# A nanobody against a secreted protein, swap by swap

The starting design is a 124-residue nanobody that sits against a helical surface of its target, a secreted protein.

Target sequence: MIKSEGVAVSGTDEPDFSGLEGGEEQAAEDAVQEVVNWYNTQIIAERRAPVPDEERLEELKAGRQAALADQAQLVTADPQEAERIAVVYAARLRDLKES

Starting nanobody: QVQLQESGGGLVQAGGSLRLSCTTSGFPDSIYDDSWFRQAPGEEREFVGAIIWLDGSTDYADSVKGRFTISRDNAKNTFYLQMNSLKTEDTAVYYCAKTLTLNPRNPNAPGTYWGQGTQVTVSS

Numbering is sequential along each chain, without an antibody scheme, and residues belong to the binder unless marked as the target's.

In CDR1, Ile31 rests against target Arg92. In CDR2, Trp53 meets target Ala91, and Leu54 meets target Arg84 and Val88. CDR3 forms backbone hydrogen bonds from Leu100 to target Arg92 and from Leu102 to target Asp70, while Leu102 also nestles against target Ile85, Val88 and Tyr89. Thr101 and Pro110 lie against target Ala66, and framework Gln1 hydrogen-bonds to target Glu55.

Every structure and every effect on binding described here comes from computation, not experiment. Each candidate is built on the running best and compared with it.

## I52L

Q: What does I52L do in CDR2?

A: The swap is predicted to be helpful and is carried forward. Ile52 only grazes target Arg84, and Leu52 has no steady target contact, so the benefit is probably indirect. Neighboring Trp53 gains contact with target Arg92 and Asp95, and Gln1 adds a backbone hydrogen bond to target Glu55, although Pro110 leaves target Ala66.

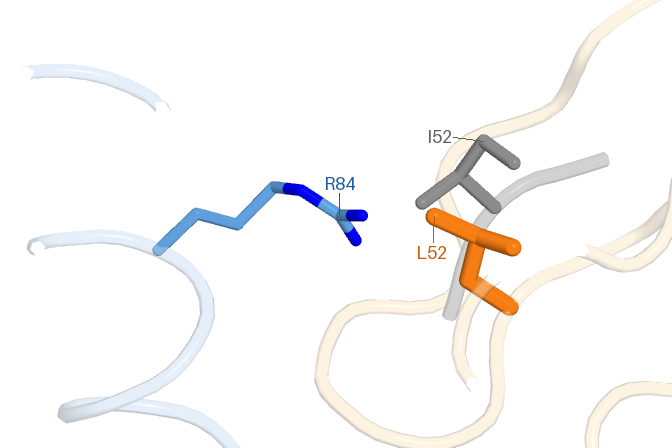
I52L beside target Arg84, with the old side chain in gray, the new one in orange and the target in blue. The close-ups each come from a single predicted structure, whose polar contacts are dashed; the text counts only contacts that most of the models share.

## S30T/I31L

Q: How does the CDR1 pair S30T/I31L fare?

A: Predicted affinity falls. Thr30 gains a hydrogen bond to target Asp95, and Leu31 a backbone one to target Arg92. However, Leu31 lacks isoleucine's packing against target Asp95 and Leu96, and Trp53 loses target Arg92 and Asp95. The lost packing may outweigh the new bonds, but neither swap can be blamed alone.

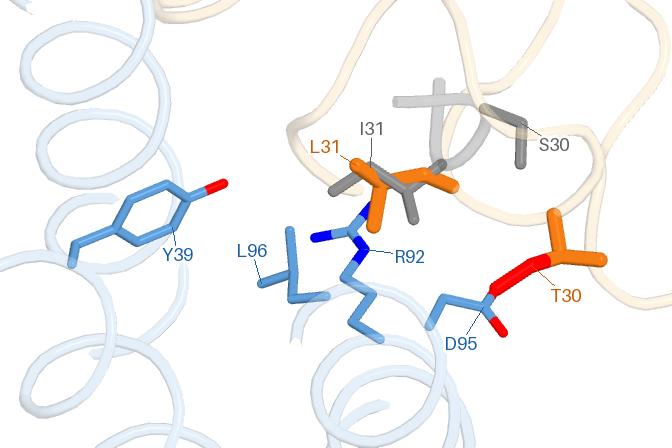
S30T/I31L with target Tyr39, Arg92, Asp95 and Leu96.

## S30N

Q: What happens with S30N?

A: It is computed to be unfavorable. Ser30 brushes target Asp95, whereas Asn30 finds no lasting partner. Pro110 regains target Ala66, but Ile31 loses target Arg92, and Trp53 loses target Ala91 and Asp95. The larger side chain may shift how the nearby loops sit.

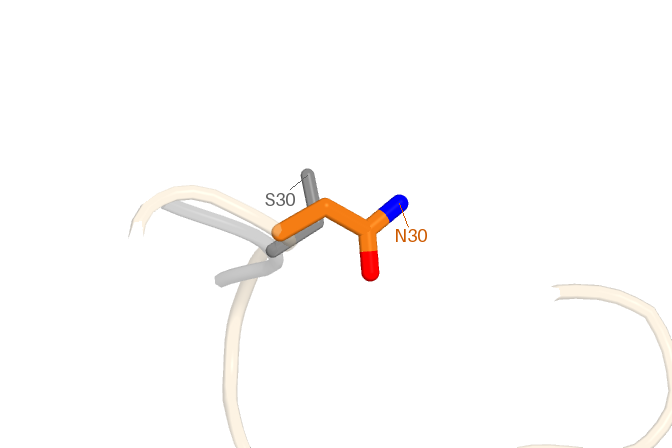
S30N, with the old binder laid onto the new pose and no target residue near enough to draw.

## S30K/L100S

Q: What comes of S30K/L100S?

A: The pair is predicted to be very harmful, and the nanobody can no longer be placed reliably. In the running best, Ser30 lightly touches target Asp95, while Leu100 contacts target Ala66 and bonds through its backbone to target Arg92. Serine may be too small at position 100, or lysine awkward at 30; this candidate cannot separate the two.

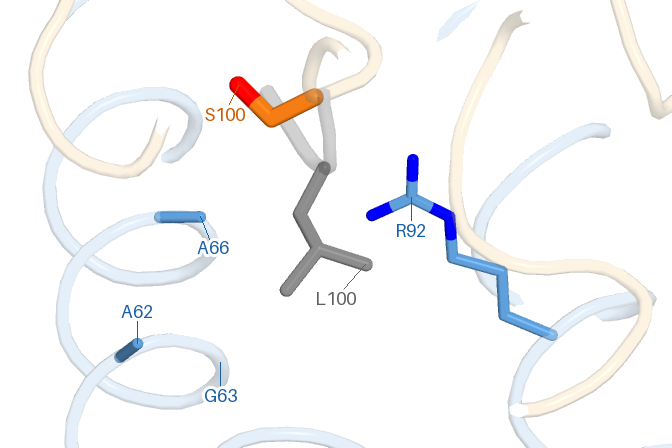
L100S laid onto the earlier design's pose, with target Ala62, Gly63, Ala66 and Arg92.

## T101R

Q: How does the design respond to T101R in CDR3?

A: Predicted affinity falls sharply. Thr101 sits against target Ala66, but with Arg101 no dependable binding arrangement emerges. A long, charged side chain plausibly lacks room so close to the target helix.

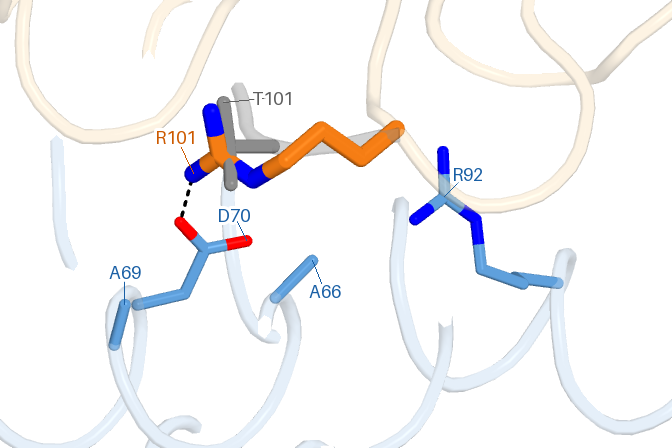
T101R with target Ala66, Ala69, Asp70 and Arg92.

## L100I

Q: What is the effect of L100I?

A: This swap is predicted to be deleterious. The backbone hydrogen bond to target Arg92 survives, but packing moves from target Ala66 to target Gly63, and Pro110 picks up target Ala66. Isoleucine branches nearer the backbone and may fit less comfortably, though the contacts offer no clear explanation.

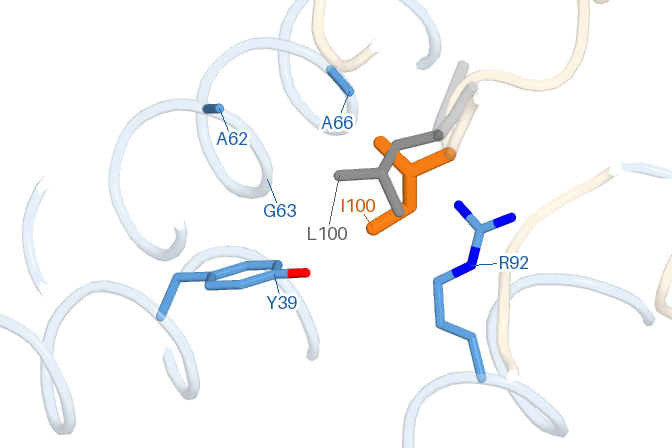
L100I with target Tyr39, Ala62, Gly63, Ala66 and Arg92.

## I31E/L102G

Q: Where does I31E/L102G lead?

A: It is computed to be strongly unfavorable. The nanobody adopts a different pose, with Glu31 forming a salt bridge to target Arg64 and Gly102 a backbone hydrogen bond to target Gln33. Both swaps remove hydrophobic side chains from the original site, Ile31 by target Leu96 and Leu102 by target Ile85, Val88 and Tyr89. Either loss could contribute.

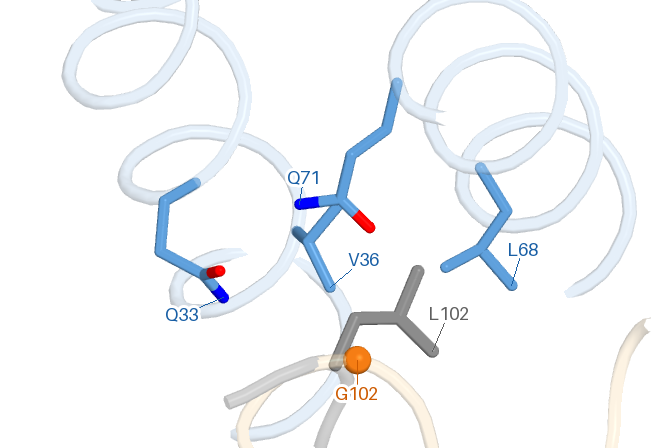
L102G, with the old binder laid onto the new pose, near target Gln33, Val36, Leu68 and Gln71.

## P110E

Q: What about P110E, farther along CDR3?

A: Predicted affinity falls steeply. Pro110 leans on target Gln65, while the glutamate variant has no convincing placement. The swap may cost the loop the rigidity of proline, and it brings negative charge toward an already acidic target.

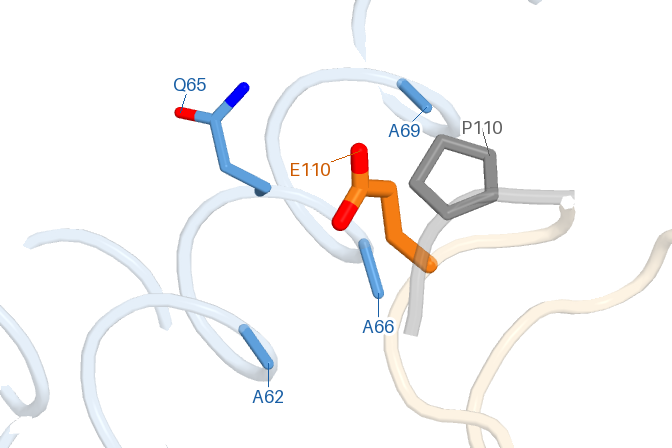
P110E with target Ala62, Gln65, Ala66 and Ala69.

## D29S/L100Q

Q: How does D29S/L100Q compare with the running best?

A: The pair is predicted to be beneficial, and both swaps join I52L. Asp29 lies against target Leu96, whereas Ser29 hydrogen-bonds to target Asp95, as Ser30 now does too. Gln100 keeps leucine's contact with target Ala66 and its backbone bond to target Arg92. Ile31 gains target Ala91, though Trp53 loses target Arg92 and Asp95, and Gln1 its backbone bond to target Glu55. Removing a negative charge may ease CDR1 toward target Asp95, but the credit belongs to the pair.

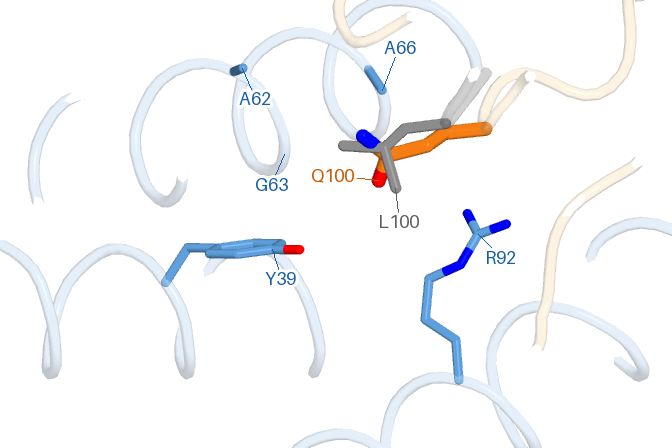
L100Q with target Tyr39, Ala62, Gly63, Ala66 and Arg92.

## P28T

Q: What does P28T change in CDR1?

A: Predicted affinity rises, and this candidate becomes the running best. Pro28 merely skims target Asp95 and Ser99. Thr28 hydrogen-bonds to target Arg56 and Glu59, engaging the latter through its backbone as well. Tyr32 and the Ser29 backbone also bond to target Glu59, while Ser29 and the Ser30 backbone release target Asp95. Ile31 trades target Ala91 for target Leu96. Threonine offers a hydroxyl and a backbone NH that proline lacks, which probably enables this network.

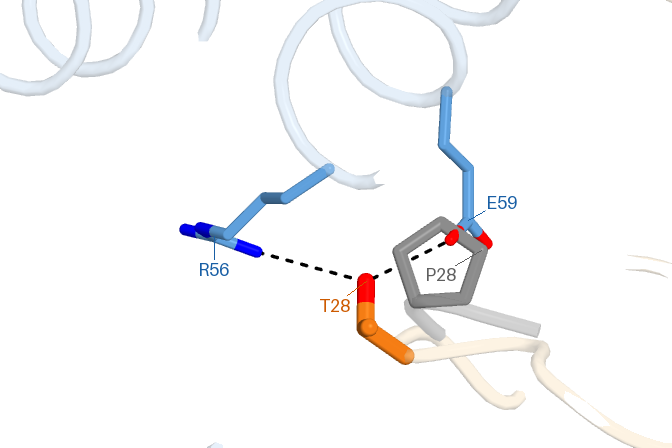
P28T, with the old binder laid onto the new pose, beside target Arg56 and Glu59.

## F27Y

Q: What follows from F27Y, one position earlier?

A: The swap is predicted to be harmful. Phenylalanine and tyrosine both make only glancing contact with target Glu59, so the contacts do not explain the cost of the added hydroxyl.

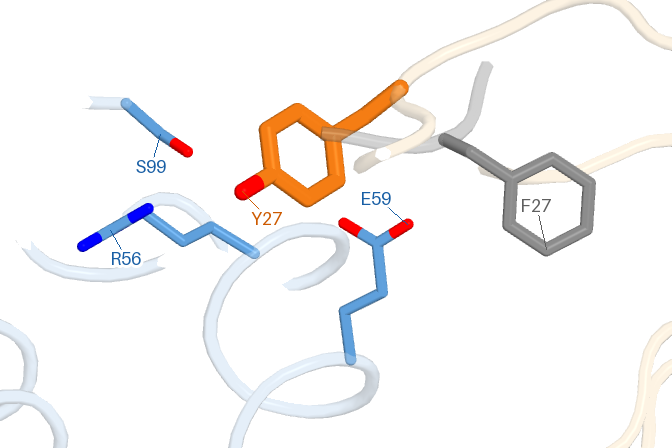
F27Y with target Arg56, Glu59 and Ser99.

## L54Y

Q: How does L54Y fare in CDR2?

A: It is predicted to be neutral, and the running best keeps leucine. Leu54 touches target Val88, while Tyr54 spreads across target Val87, Val88 and Ala91. The ring appears to have room, but its wider footprint brings no clear advantage.

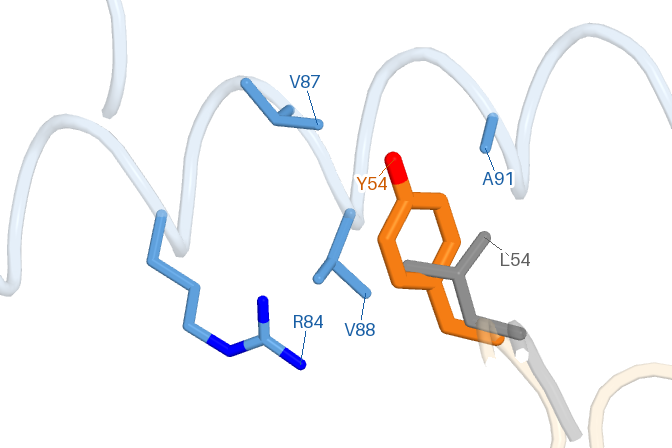
L54Y with target Arg84, Val87, Val88 and Ala91.

## S29D

Q: What happens when S29D restores the starting aspartate?

A: Predicted affinity is about unchanged, so Ser29 stays. Asp29 keeps the backbone bond to target Glu59, forms a salt bridge with target Arg56 and contacts target Leu96. It also presses against the like-charged target Glu59, and Thr28 loses hydrogen bonds to target Arg56 and Glu59. Gains and losses seem to cancel.

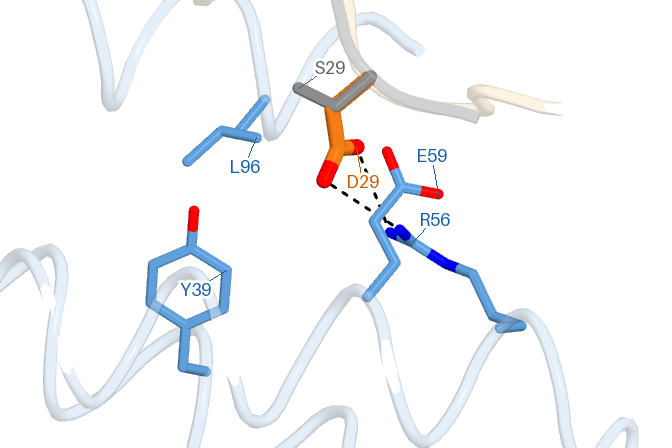
S29D with target Tyr39, Arg56, Glu59 and Leu96.

## L102R

Q: What does L102R do to the design?

A: It is predicted to be highly deleterious. Arg102 retains the backbone bond to target Asp70 and contact with target Ile85, but loses target Val88 and Tyr89. In CDR1, Thr28, Ser29 and Ser30 also lose hydrogen bonds. A charged side chain seems poorly suited to this hydrophobic patch, even with an aspartate nearby.

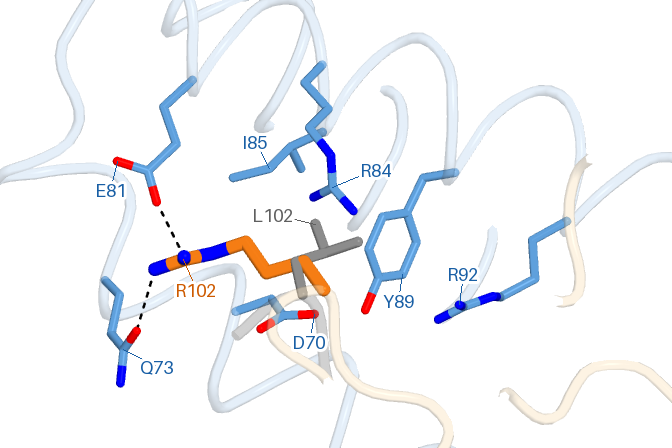
L102R among target residues including Asp70, Ile85, Tyr89 and Arg92.

## L54M

Q: What is the result of L54M?

A: The swap is predicted to be harmless, with no clear gain, and is not carried forward. Met54 keeps target Val88 and adds target Ala91. Together with the tyrosine candidate, this suggests that several large, mostly nonpolar side chains serve about equally here.

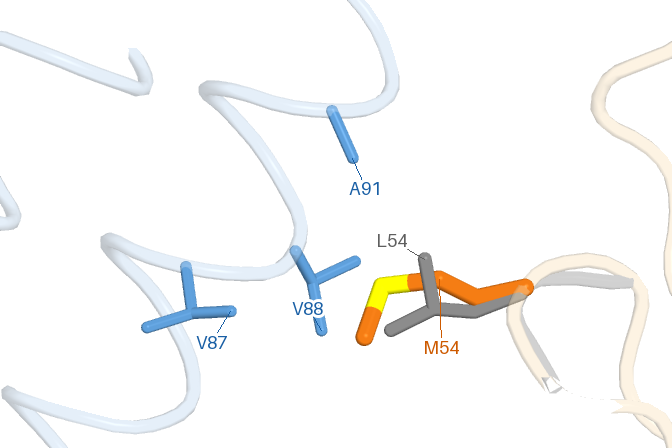
L54M with target Val87, Val88 and Ala91.

## L102N

Q: How does L102N turn out?

A: It is computed to be very unfavorable. The pose changes, and Asn102 holds no steady target contact, giving up both leucine's packing and its backbone bond to target Asp70. Asparagine is close to leucine in size but polar, which points to hydrophobic character as the need at this position.

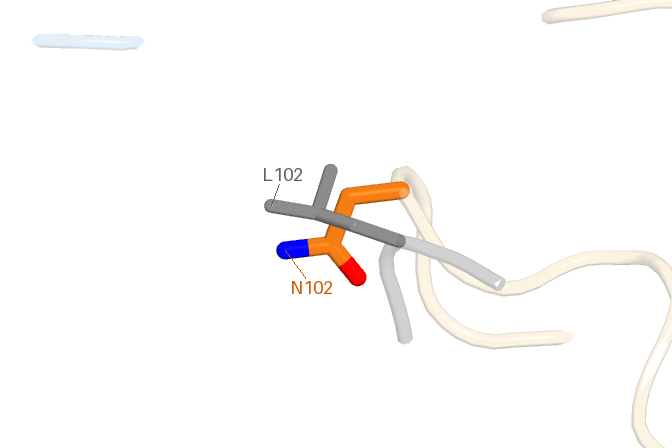
L102N, with the old binder laid onto the new pose and no target residue within drawing range.

## T101Q

Q: What does T101Q bring?

A: Predicted affinity falls. Gln101 contacts target Ala69 instead of target Ala66. Neighboring Gln100 also leaves target Ala66, gaining a hydrogen bond to target Tyr39, and Ser29 loses its backbone bond to target Glu59. As with arginine, a longer side chain may keep the loop from lying snugly along the helix.

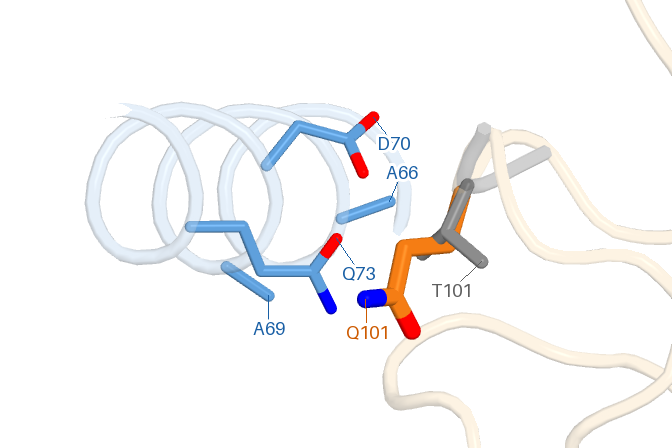
T101Q with target Ala66, Ala69, Asp70 and Gln73.

## Y32T/P110I

Q: What is the combined effect of Y32T/P110I?

A: The pair is predicted to be strongly deleterious. Thr32 lacks tyrosine's hydrogen bond to target Glu59 and scarcely reaches target Arg92, while Ile110 keeps target Gln65 and Ala69 and adds target Ala66. Thr28, Ser29 and Ser30 lose bonds to target Arg56, Glu59 and Asp95, respectively, although Ser29 and Ile31 find other contacts. The disturbed CDR1 network may be responsible, but so may the loss of proline.

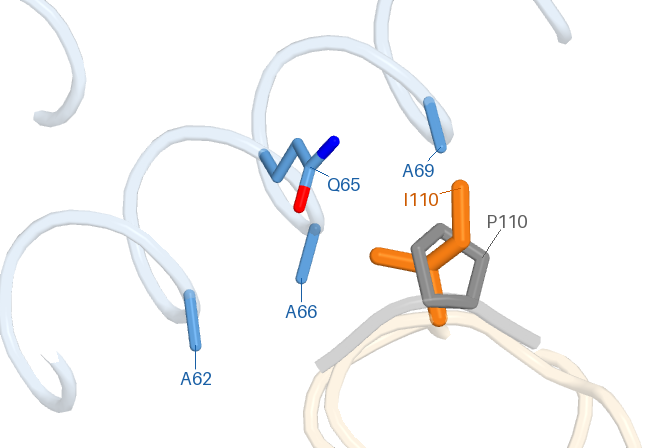
P110I with target Ala62, Gln65, Ala66 and Ala69.

## P28T/D29S/I52L/L100Q

The best design overall carries P28T/D29S/I52L/L100Q. It is computed to be far more favorable than the start, and its interface is predicted with confidence.

Final nanobody: QVQLQESGGGLVQAGGSLRLSCTTSGFTSSIYDDSWFRQAPGEEREFVGAILWLDGSTDYADSVKGRFTISRDNAKNTFYLQMNSLKTEDTAVYYCAKTQTLNPRNPNAPGTYWGQGTQVTVSS

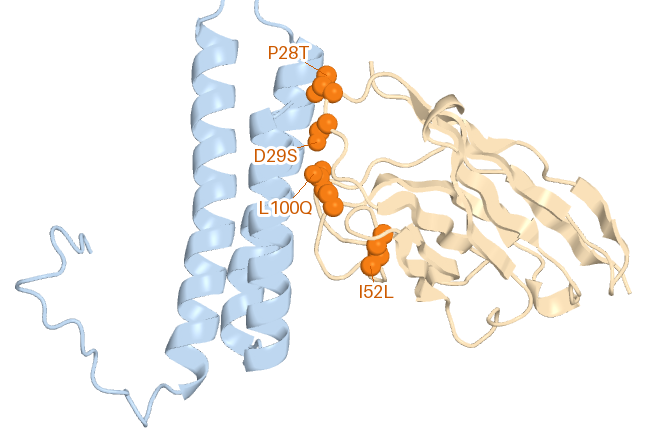
The whole final complex, with the target in pale blue, the binder in pale orange and side chains that differ from the start as orange spheres.

## What this target wants from a binder

In CDR3, the predictions favor hydrophobic Leu102 against target Ile85, Val88 and Tyr89, with its backbone bonded to target Asp70. They prefer compact Thr101 against target Ala66 and Pro110 by target Gln65. At position 100, glutamine and leucine both reach target Ala66 while the backbone bonds to target Arg92.

In CDR1, they favor hydrogen-bonding residues facing the target's charges: Thr28, Tyr32 and the Ser29 backbone around target Arg56 and Glu59, and Ser30 at target Asp95. Ile31 and, from CDR2, Trp53 supply packing around target Arg92 and Asp95. Leucine is preferred to isoleucine at 52, apparently indirectly. Position 54 accepts leucine, methionine or tyrosine, and 29 accepts serine or aspartate once Thr28 is present.

The predictions argue against charged or polar side chains at 102, long ones at 101, glutamate at 110, isoleucine at 100, asparagine at 30 and tyrosine at 27. They also caution against valuing an added contact in isolation, since a swap that gains one locally can loosen others across the interface.